Target, a four helix bundle protein from Myroides: MSFVSVYQRDAMLIKSLELKLTIYKLTLENFKEDHLGAIAKMREISGMISLYIGLGLKSQIEEDFVCYLDDISNCCMTLEKQILLCGQLGFLINEDIVSLLDLKNIIFDFVGKQLFESRTANYYRLLHYRFT

Starting binder, an antibody Fv with a heavy chain (HC) and a light chain (LC), each numbered sequentially from its first residue: VH: EVQLVESGGGLVQPGRSLRLSCAASGFTVSDYWMHWVRQVPGKGLEWVSGIDHEYNVPGYVKSVKGRFTISRDNAKNSLYLQMNSLRAEDTALYYCVKSIEDDDGVYYFDSWGQGTLVTVSS VL: DIQMTQSPSTLSASVGDRVTITCRASQSVLNALAWYQQKPGKAPKFLIYKASTLYRGTPSRFSGSGDGTEFSLTISSLQPDDFATYYCLEVSVSPPTFGQGTKVEIK

A model of the two together, with the target as the first chain:
């Protein structure tokens, strides 16, 4: 794993903490109205993203890192659905929705690039094995 | 087949109350985000209230908040709108409306009843 | 609250014409926009959701486009059944907000 790749992973952890804190800030007023946990679920998913990034940073084995990338990707997709739902429920206004999706997409796009690079490397390794 | 049948409309004086009912068939009300939408005869549409199926969060347009209460009875497969302190501007045809979820988790109004008329007049 | 502005308010057209109705949002609604058709004495009928996705049973002559703040509904070849009032609806936030309507009438 290159130094640049490790540095980029640390930057993604910082970005995920920014997303989590932004969700907390934007939902602070409405949280008392969150009787059955629509906001709490959004906060929980954002916390899981940071957790999985952190666990991925500690991984010594590339196969474990790829599993955390899949978990992070799934959380980003689930978070987007929850953000949109919180908009329709009246817990987020339009500009806040756009801001949160922009932050989430920075992480989602990074994870997607890492997954593509990992899958491409594995594809060529399997292709090489097949020819030998 | 999805059907929504509204009832409980009528002519009432300002300050009085009405309770609208919506009997649903062909689907389970508790599985869907349900709404009331009104239309002044010859004019446009206004969302009045909604209640989601997952978190049971009621929503109201500002002009009715504190006066109207949305609820449902899962045993009767029905949606209700309790309308208190009625005003002349509440005069409209009231539709019961069901939502569906798209593949991105966003809800849209897909099925409408035929409406029940509420007239608030001295 | 979001304001949805439709134009034109009334459109006169003949069978076979291509007609376009526009809907503008005062703020971004992403792609969370639907189109409805309403005939006199009838409830609105669901046509299009997600700005451009046809609901099942909507004839293929209907199409929708746009995202953010500018949206359009196009009928490629107007049929007798298409003379009605059309409404856009944003559902991105609460309250969901309708446009004021566009009446498509026979010329």
């Amino acid at each position: 794993m290159s130094f640049v790749s490790v540095y980029q992973r640390d930057a993604m952890l910082i970005k995920s903490l920014e997303l989590k804190l932004t969700i907390y800030k934007l939902t602070l007023e409405n949280f008392k109205e969150d009787h059955l946990g629509a906001i709490a679920k959004m906060r929980e998913i954002s916390g899981m993203i940071s957790l999985y990034i952190g666990l991925g940073l500690k991984s010594q084995i590339e196969e474990d890192f790829v599993c955390y990338l899949d978990d992070i990707s799934n959380c980003c997709m689930t978070l987007e659905k929850q953000i949109l739902l919180c908009g329709q429920l009246g817990f987020l206004i339009n500009e806040d929705i756009v801001s949160l999706l922009d932050l989430k997409n920075i992480i989602f796009d990074f994870v997607g690039k890492q997954l593509f690079e990992s899958r491409t490397a594995n594809y060529y390794r399997l292709l090489h094995y097949r020819f030998t | 087949e999805v059907q929504l049948v509204e009832s409980g409309g009528g002519l009432v004086q300002p300050g009085r109350s009405l309770r609208l009912s919506c009997a649903a068939s062909g689907f389970t009300v508790s599985d869907y985000w349900m709404h009331w939408v009104r239309q002044v005869p010859g004019k446009g549409l206004e969302w009045v209230s909604g209640i989601d199926h997952e978190y049971n969060v009621p929503g109201y347009v500002k002009s009715v908040k504190g006066r109207f209460t949305i609820s449902r009875d899962n045993a009767k497969n029905s949606l209700y709108l309790q309308m208190n302190s009625l005003r002349a501007e509440d005069t409209a045809l009231y539709y019961c409306v069901k939502s569906i979820e798209d593949d991105d988790g966003v809800y849209y109004f897909d099925s409408w009843g035929q409406g029940t008329l509420v007239t608030v007049s001295s | 609250d979001i304001q949805m502005t439709q134009s034109p308010s009334t459109l006169s057209a003949s069978v076979g014409d291509r007609v376009t109705i526009t809907c503008r949002a005062s703020q971004s609604v992403l792609n969370a926009l639907a189109w409805y058709q309403q005939k006199p004495g009838k409830a609105p009928k669901f046509l299009i959701y997600k700005a451009s996705t046809l609901y099942r049973g909507t004839p293929s002559r209907f199409s929708g486009s746009g995202d953010g703040t500018e949206f359009s509904l196009t009928i490629s070849s107007l049929q007798p059944d298409d003379f009605a009032t059309y409404y856009c609806l944003e559902v991105s936030v609460s309250p969901p907000t309708f446009g004021q309507g566009t009446k498509v009438e026979i010329k």

Every structure and binding outcome described here is a computed estimate, and would need experiments to confirm it.

## HC G105→T

Mutant HC G105→T, scored against the target, was predicted to suffer a large loss in affinity. G105 sat in CDR-H3, the heavy chain's third binding loop, where it came only lightly near the target's K81 and Q88. The model did not settle on a trustworthy arrangement for the mutant, so the new threonine's contacts can't be read. A likely reason is size: glycine has no side chain, and threonine adds a branched one where the loop ran close to the target. The starting design remained the parent.

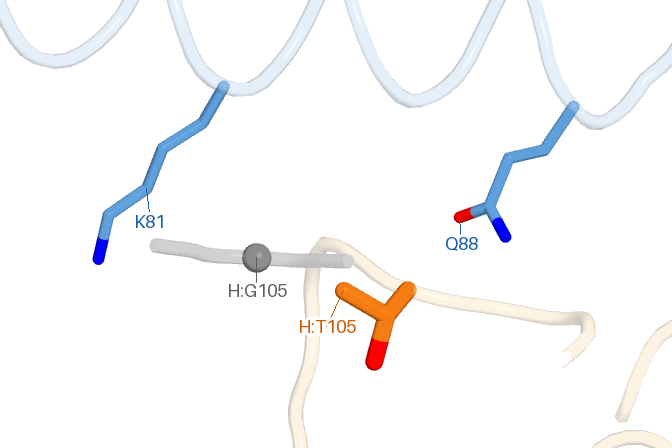
HC G105→T near the target's K81 and Q88, with the mutant laid onto the parent's pose; the old side chain is gray, the new one orange and the target's residues blue. Each close-up shows one of several predicted models, with close polar atoms joined by dashes; the discussion ignores those that don't recur across predictions.

## HC Y55→K

With HC Y55→K installed, the binder was predicted to be far inferior to the parent. Y55, in CDR-H2, had lain against the target's L36, G37, A38 and L85 while hydrogen bonding to the target's Q82. No reliable pose emerged for the lysine version. Lysine is long enough to reach, but it carries a positive charge and has no aromatic ring, which probably suits this largely nonpolar patch poorly. The substitution was dropped.

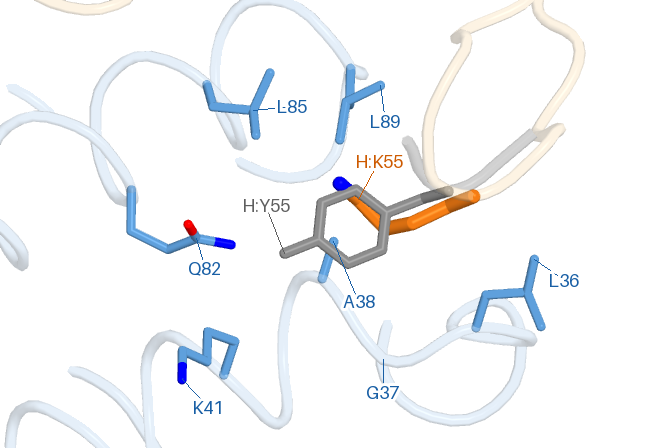
HC Y55→K beside the target's L36, G37, A38, K41, Q82, L85 and L89, with the mutant laid onto the parent's pose.

## LC S92→G

For LC S92→G, predicted binding deteriorated sharply relative to the parent. S92 belongs to CDR-L3, the light chain's third loop, and in the parent it hydrogen bonded to the target's N94. The mutant's placement was too uncertain to say what replaced that bond. Glycine has no side chain to offer N94 a polar partner or any packing surface, and that is a plausible cause of the loss. The parent kept its serine.

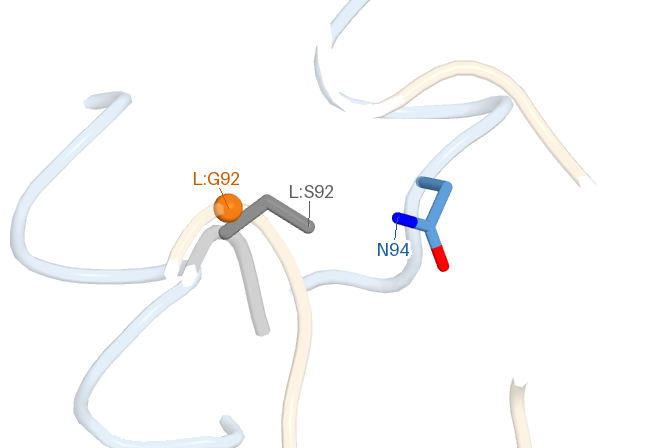
LC S92→G near the target's N94, with the mutant laid onto the parent's pose.

## HC W33→F

With HC W33→F in place, the target was predicted to be engaged much worse than by the parent. W33, in CDR-H1, had covered the target's L85, Q88 and L89. Phenylalanine is also aromatic and nonpolar, so this was a mild change on paper, yet the model lost confidence in how the mutant would sit. Phenylalanine's smaller ring system may simply have covered too little of that surface. Tryptophan stayed in the parent.

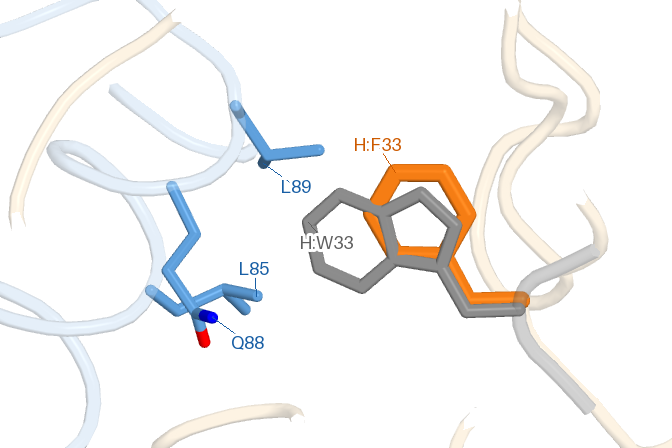
HC W33→F against the target's L85, Q88 and L89, with the mutant laid onto the parent's pose.

## HC F109→P

Mutant HC F109→P, scored against the target, was predicted to gain affinity. Position 109 lies toward the end of CDR-H3, and neither the phenylalanine nor the proline held a steady contact with the target. The one recorded change nearby was a loss: HC Y107 no longer packed against the target's Q88, though its backbone hydrogen bond to that residue remained. The contacts therefore don't explain the gain. Proline restricts the backbone, so an indirect effect on the loop's shape is possible, but that is only an inference. The substitution was carried forward, and the design with P109 became the parent.

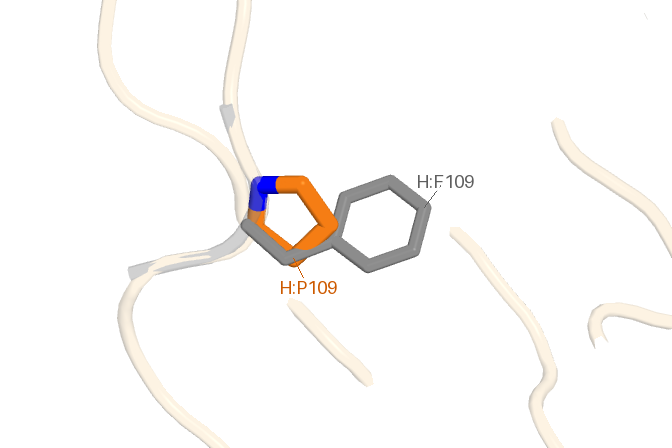
HC F109→P in CDR-H3, with no target residue close enough to be drawn.

## HC Y55→L

With HC Y55→L installed, the binder was predicted to be far inferior to the new parent. Tyrosine's contacts here were as before: packing on the target's L36, G37, A38 and L85, plus the hydrogen bond to Q82. The leucine mutant gave no dependable pose. Leucine is nonpolar, which should suit the greasy part of the patch, but it lacks both the aromatic ring and the hydroxyl group. Being hydrophobic was apparently not enough at this position. The parent was unchanged.

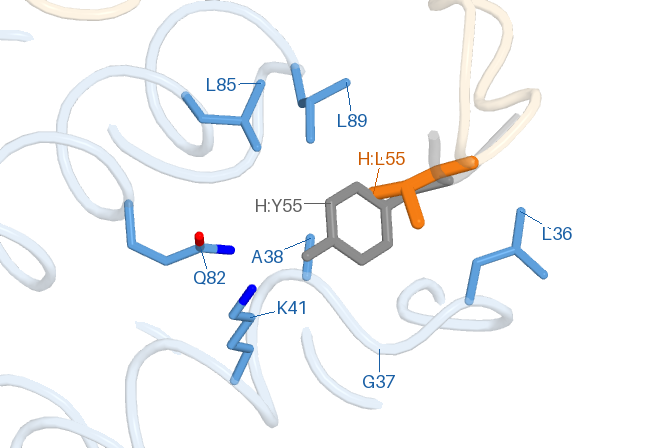
HC Y55→L beside the target's L36, G37, A38, K41, Q82, L85 and L89.

## LC V93→T

For LC V93→T, predicted binding persisted about unchanged relative to the parent. V93, in CDR-L3, packed on the target's G87, I93 and N94. Threonine kept all three contacts and added a hydrogen bond to N94. The two side chains are close in size and both branched, which probably explains why the packing survived. The extra bond brought no clear predicted benefit; perhaps its value was offset by making the side chain more polar beside I93. With nothing gained, the parent kept valine.

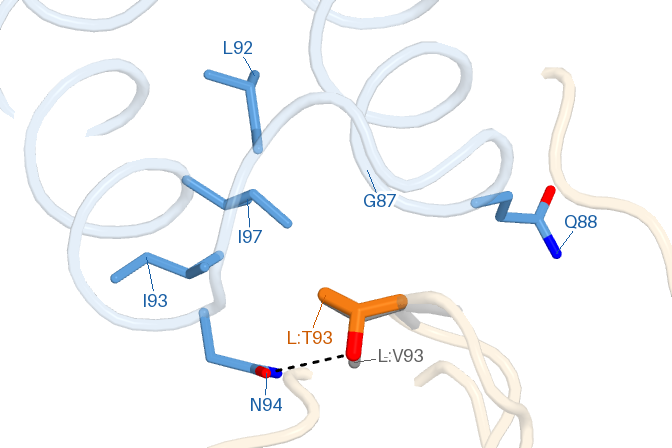
LC V93→T among the target's G87, Q88, L92, I93, N94 and I97.

## HC V106→N

With HC V106→N in place, the target was predicted to be engaged much worse than by the parent. V106, in CDR-H3, had packed on the target's L84, one nonpolar side chain against another. The model offered no firm position for the asparagine. Its polar amide is a poor partner for a leucine, and that mismatch is the likeliest simple explanation. Valine stayed.

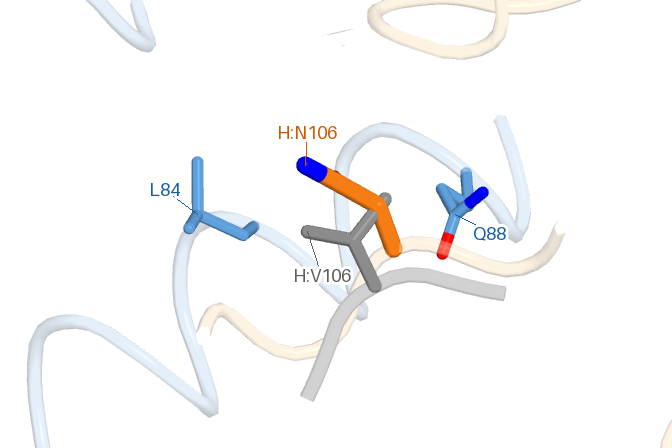
HC V106→N near the target's L84 and Q88, with the mutant laid onto the parent's pose.

## HC Y55→F

Mutant HC Y55→F, scored against the target, was predicted to lose affinity: a plain loss, short of the large ones seen with lysine and leucine. This was the most informative change at position 55, because phenylalanine is tyrosine without the hydroxyl. The ring still packed on the target's L36, G37, A38 and L85, but the hydrogen bond to Q82 was gone. Nearby, HC E54 gained a salt bridge with the target's K41, which evidently did not make up the difference. The missing hydrogen bond is the natural suspect. The parent kept tyrosine.

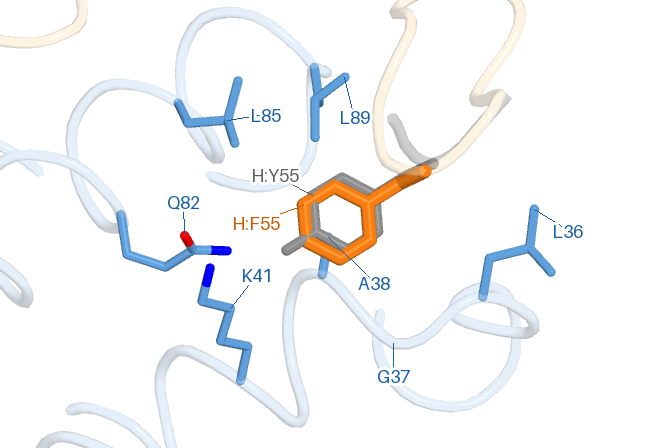
HC Y55→F beside the target's L36, G37, A38, K41, Q82, L85 and L89.

## LC L30→A

With LC L30→A installed, the binder was predicted to be far inferior to the parent. L30, in CDR-L1, had only light contact with the target's L84, I97, V98 and L101, a cluster of nonpolar side chains. Alanine is also nonpolar but much shorter, and it held no steady contact with any of them. The lost bulk probably left that cluster less well covered. The size of the predicted drop is notable for a residue whose contacts looked so slight. The leucine was retained.

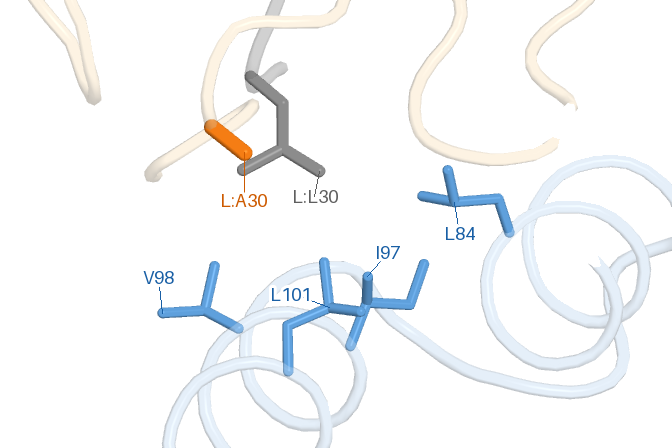
LC L30→A facing the target's L84, I97, V98 and L101.

## LC V93→L

For LC V93→L, predicted binding deteriorated sharply relative to the parent. Leucine still packed on the target's I93 and N94 but lost G87. The disturbance spread: LC I2 no longer packed on N94, and LC S92 lost its hydrogen bond to the same residue. Leucine is larger than valine, so crowding is a reasonable inference, especially as the similarly sized threonine had been tolerated. The parent stayed as it was.

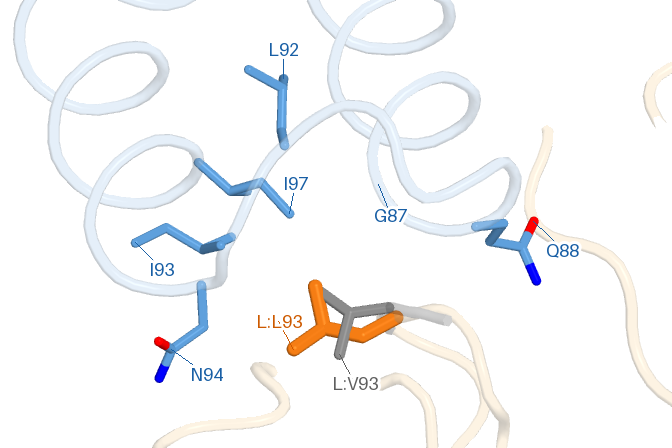
LC V93→L among the target's G87, Q88, L92, I93, N94 and I97.

## LC P96→T

With LC P96→T in place, the target was predicted to be engaged better than by the parent. Position 96 is in CDR-L3, but neither proline nor threonine touched the target steadily, so direct contacts don't account for the gain. Exchanging proline for threonine does free the backbone somewhat, and any benefit may have come through the loop itself. This substitution was carried forward, giving a parent with both HC P109 and LC T96.

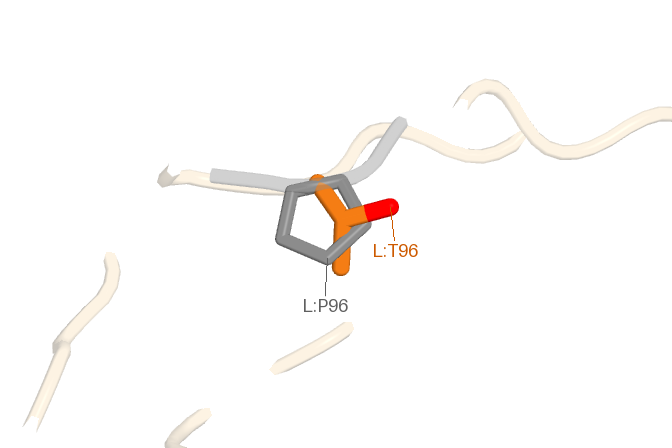
LC P96→T in CDR-L3, with no target residue close enough to be drawn.

## LC L30→H

Mutant LC L30→H, scored against the target, was predicted to lose affinity, though less severely than the alanine version had against its own parent. Leucine's light contacts with the target's L84, I97, V98 and L101 shrank to a light touch on L101 alone. Histidine has more bulk than alanine, but its ring is polar, an awkward match for four nonpolar residues. The parent kept leucine.

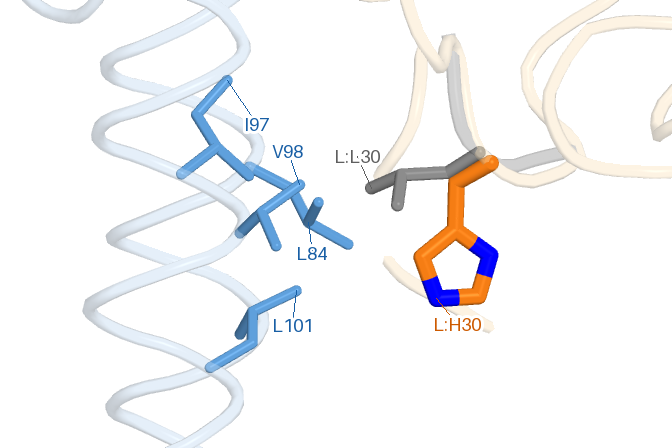
LC L30→H facing the target's L84, I97, V98 and L101.

## LC S92→L

With LC S92→L installed, the binder was predicted to be about equivalent to the parent. In this parent, S92 hydrogen bonded to the target's N94, and its backbone also bonded to the backbone of Q88. Leucine kept the backbone bond and exchanged the N94 hydrogen bond for packing on N94 and I97, while LC V93 lost its packing on G87. New nonpolar contact seems to have roughly paid for the lost polar one. With no predicted gain, serine stayed in the parent.

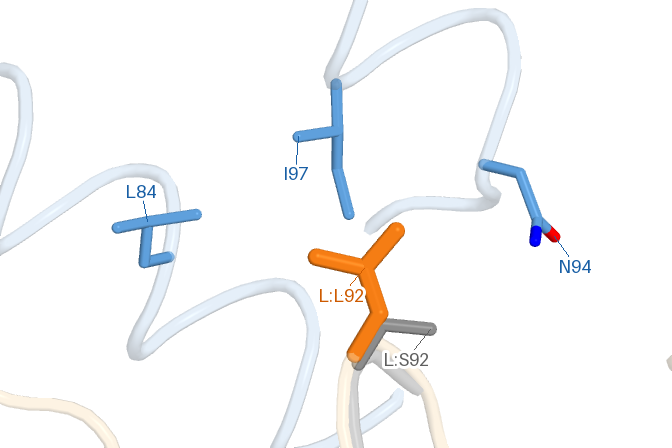
LC S92→L near the target's L84, N94 and I97.

## LC V93→L, on the current parent

For LC V93→L, now tried alongside LC T96, predicted binding again deteriorated sharply relative to the parent. This time leucine held on to all of valine's partners, the target's G87, I93 and N94, but LC I2 once more lost its packing on N94. Leucine's extra size, pushing on its surroundings, remains the simplest inference. The parent kept valine.

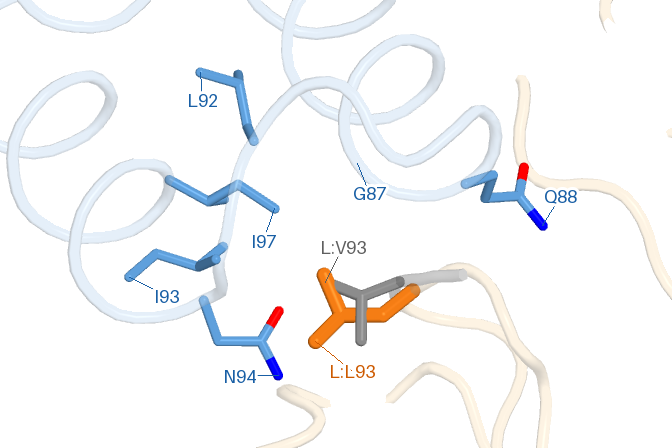
LC V93→L among the target's G87, Q88, L92, I93, N94 and I97.

## HC V106→H

With HC V106→H in place, the target was predicted to be engaged much worse than by the parent. Histidine still packed on the target's L84, so the listed contact survived while the predicted affinity did not. As with asparagine, a polar side chain had replaced a nonpolar one against leucine, which may be the common problem. The valine remained.

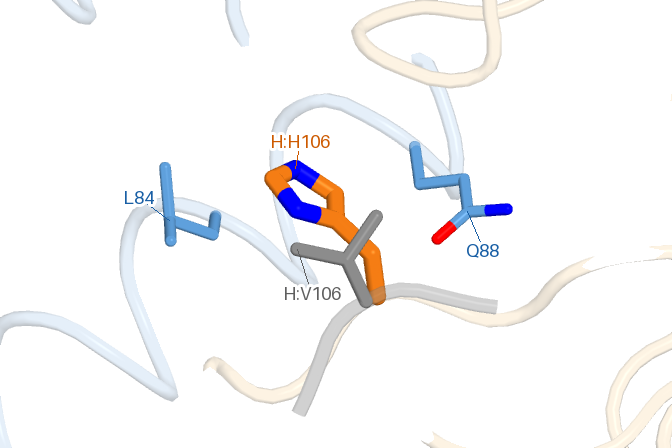
HC V106→H near the target's L84 and Q88.

## The final design

The best design was the parent carrying HC F109→P and LC P96→T, predicted to bind far better than the starting design: VH: EVQLVESGGGLVQPGRSLRLSCAASGFTVSDYWMHWVRQVPGKGLEWVSGIDHEYNVPGYVKSVKGRFTISRDNAKNSLYLQMNSLRAEDTALYYCVKSIEDDDGVYYPDSWGQGTLVTVSS VL: DIQMTQSPSTLSASVGDRVTITCRASQSVLNALAWYQQKPGKAPKFLIYKASTLYRGTPSRFSGSGDGTEFSLTISSLQPDDFATYYCLEVSVSPTTFGQGTKVEIK

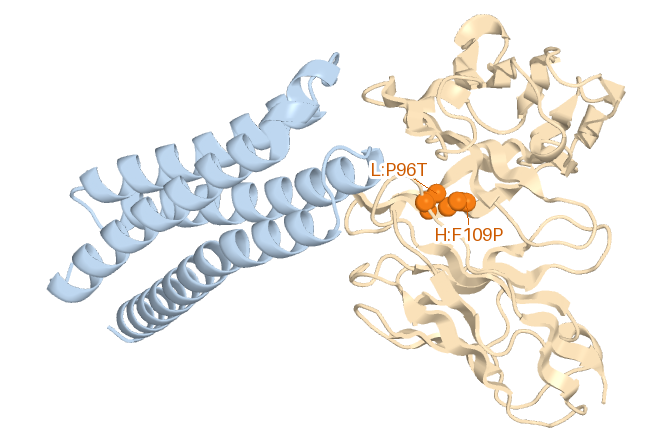
The whole final complex, with the target in pale blue, the binder in pale orange, and the side chains that differ from the start shown as orange spheres.

## What this target wants from a binder

The predictions favor a large aromatic side chain at HC 33, where tryptophan covered the target's L85, Q88 and L89 and even phenylalanine fell short. At HC 55 they favor tyrosine, which combines a ring for the patch around L36 and L85 with a hydrogen bond to Q82; losing the hydroxyl cost something, and losing the ring as well cost more.

Facing the target's L84, HC 106 favored nonpolar valine over asparagine or histidine. LC 30 favored leucine, with enough nonpolar bulk for L84, I97, V98 and L101. Near N94, LC 93 favored a compact branched side chain, valine or threonine, while leucine was too much in both parents. LC 92 accepted serine or leucine but not glycine, so it seems to need some side chain, polar or not. At HC 105, the one replacement tried suggests leaving glycine alone.

The two predicted gains came from positions that don't touch the target, HC 109 and LC 96. Loop residues behind the interface therefore deserve testing, even though the contacts can't say why these two helped.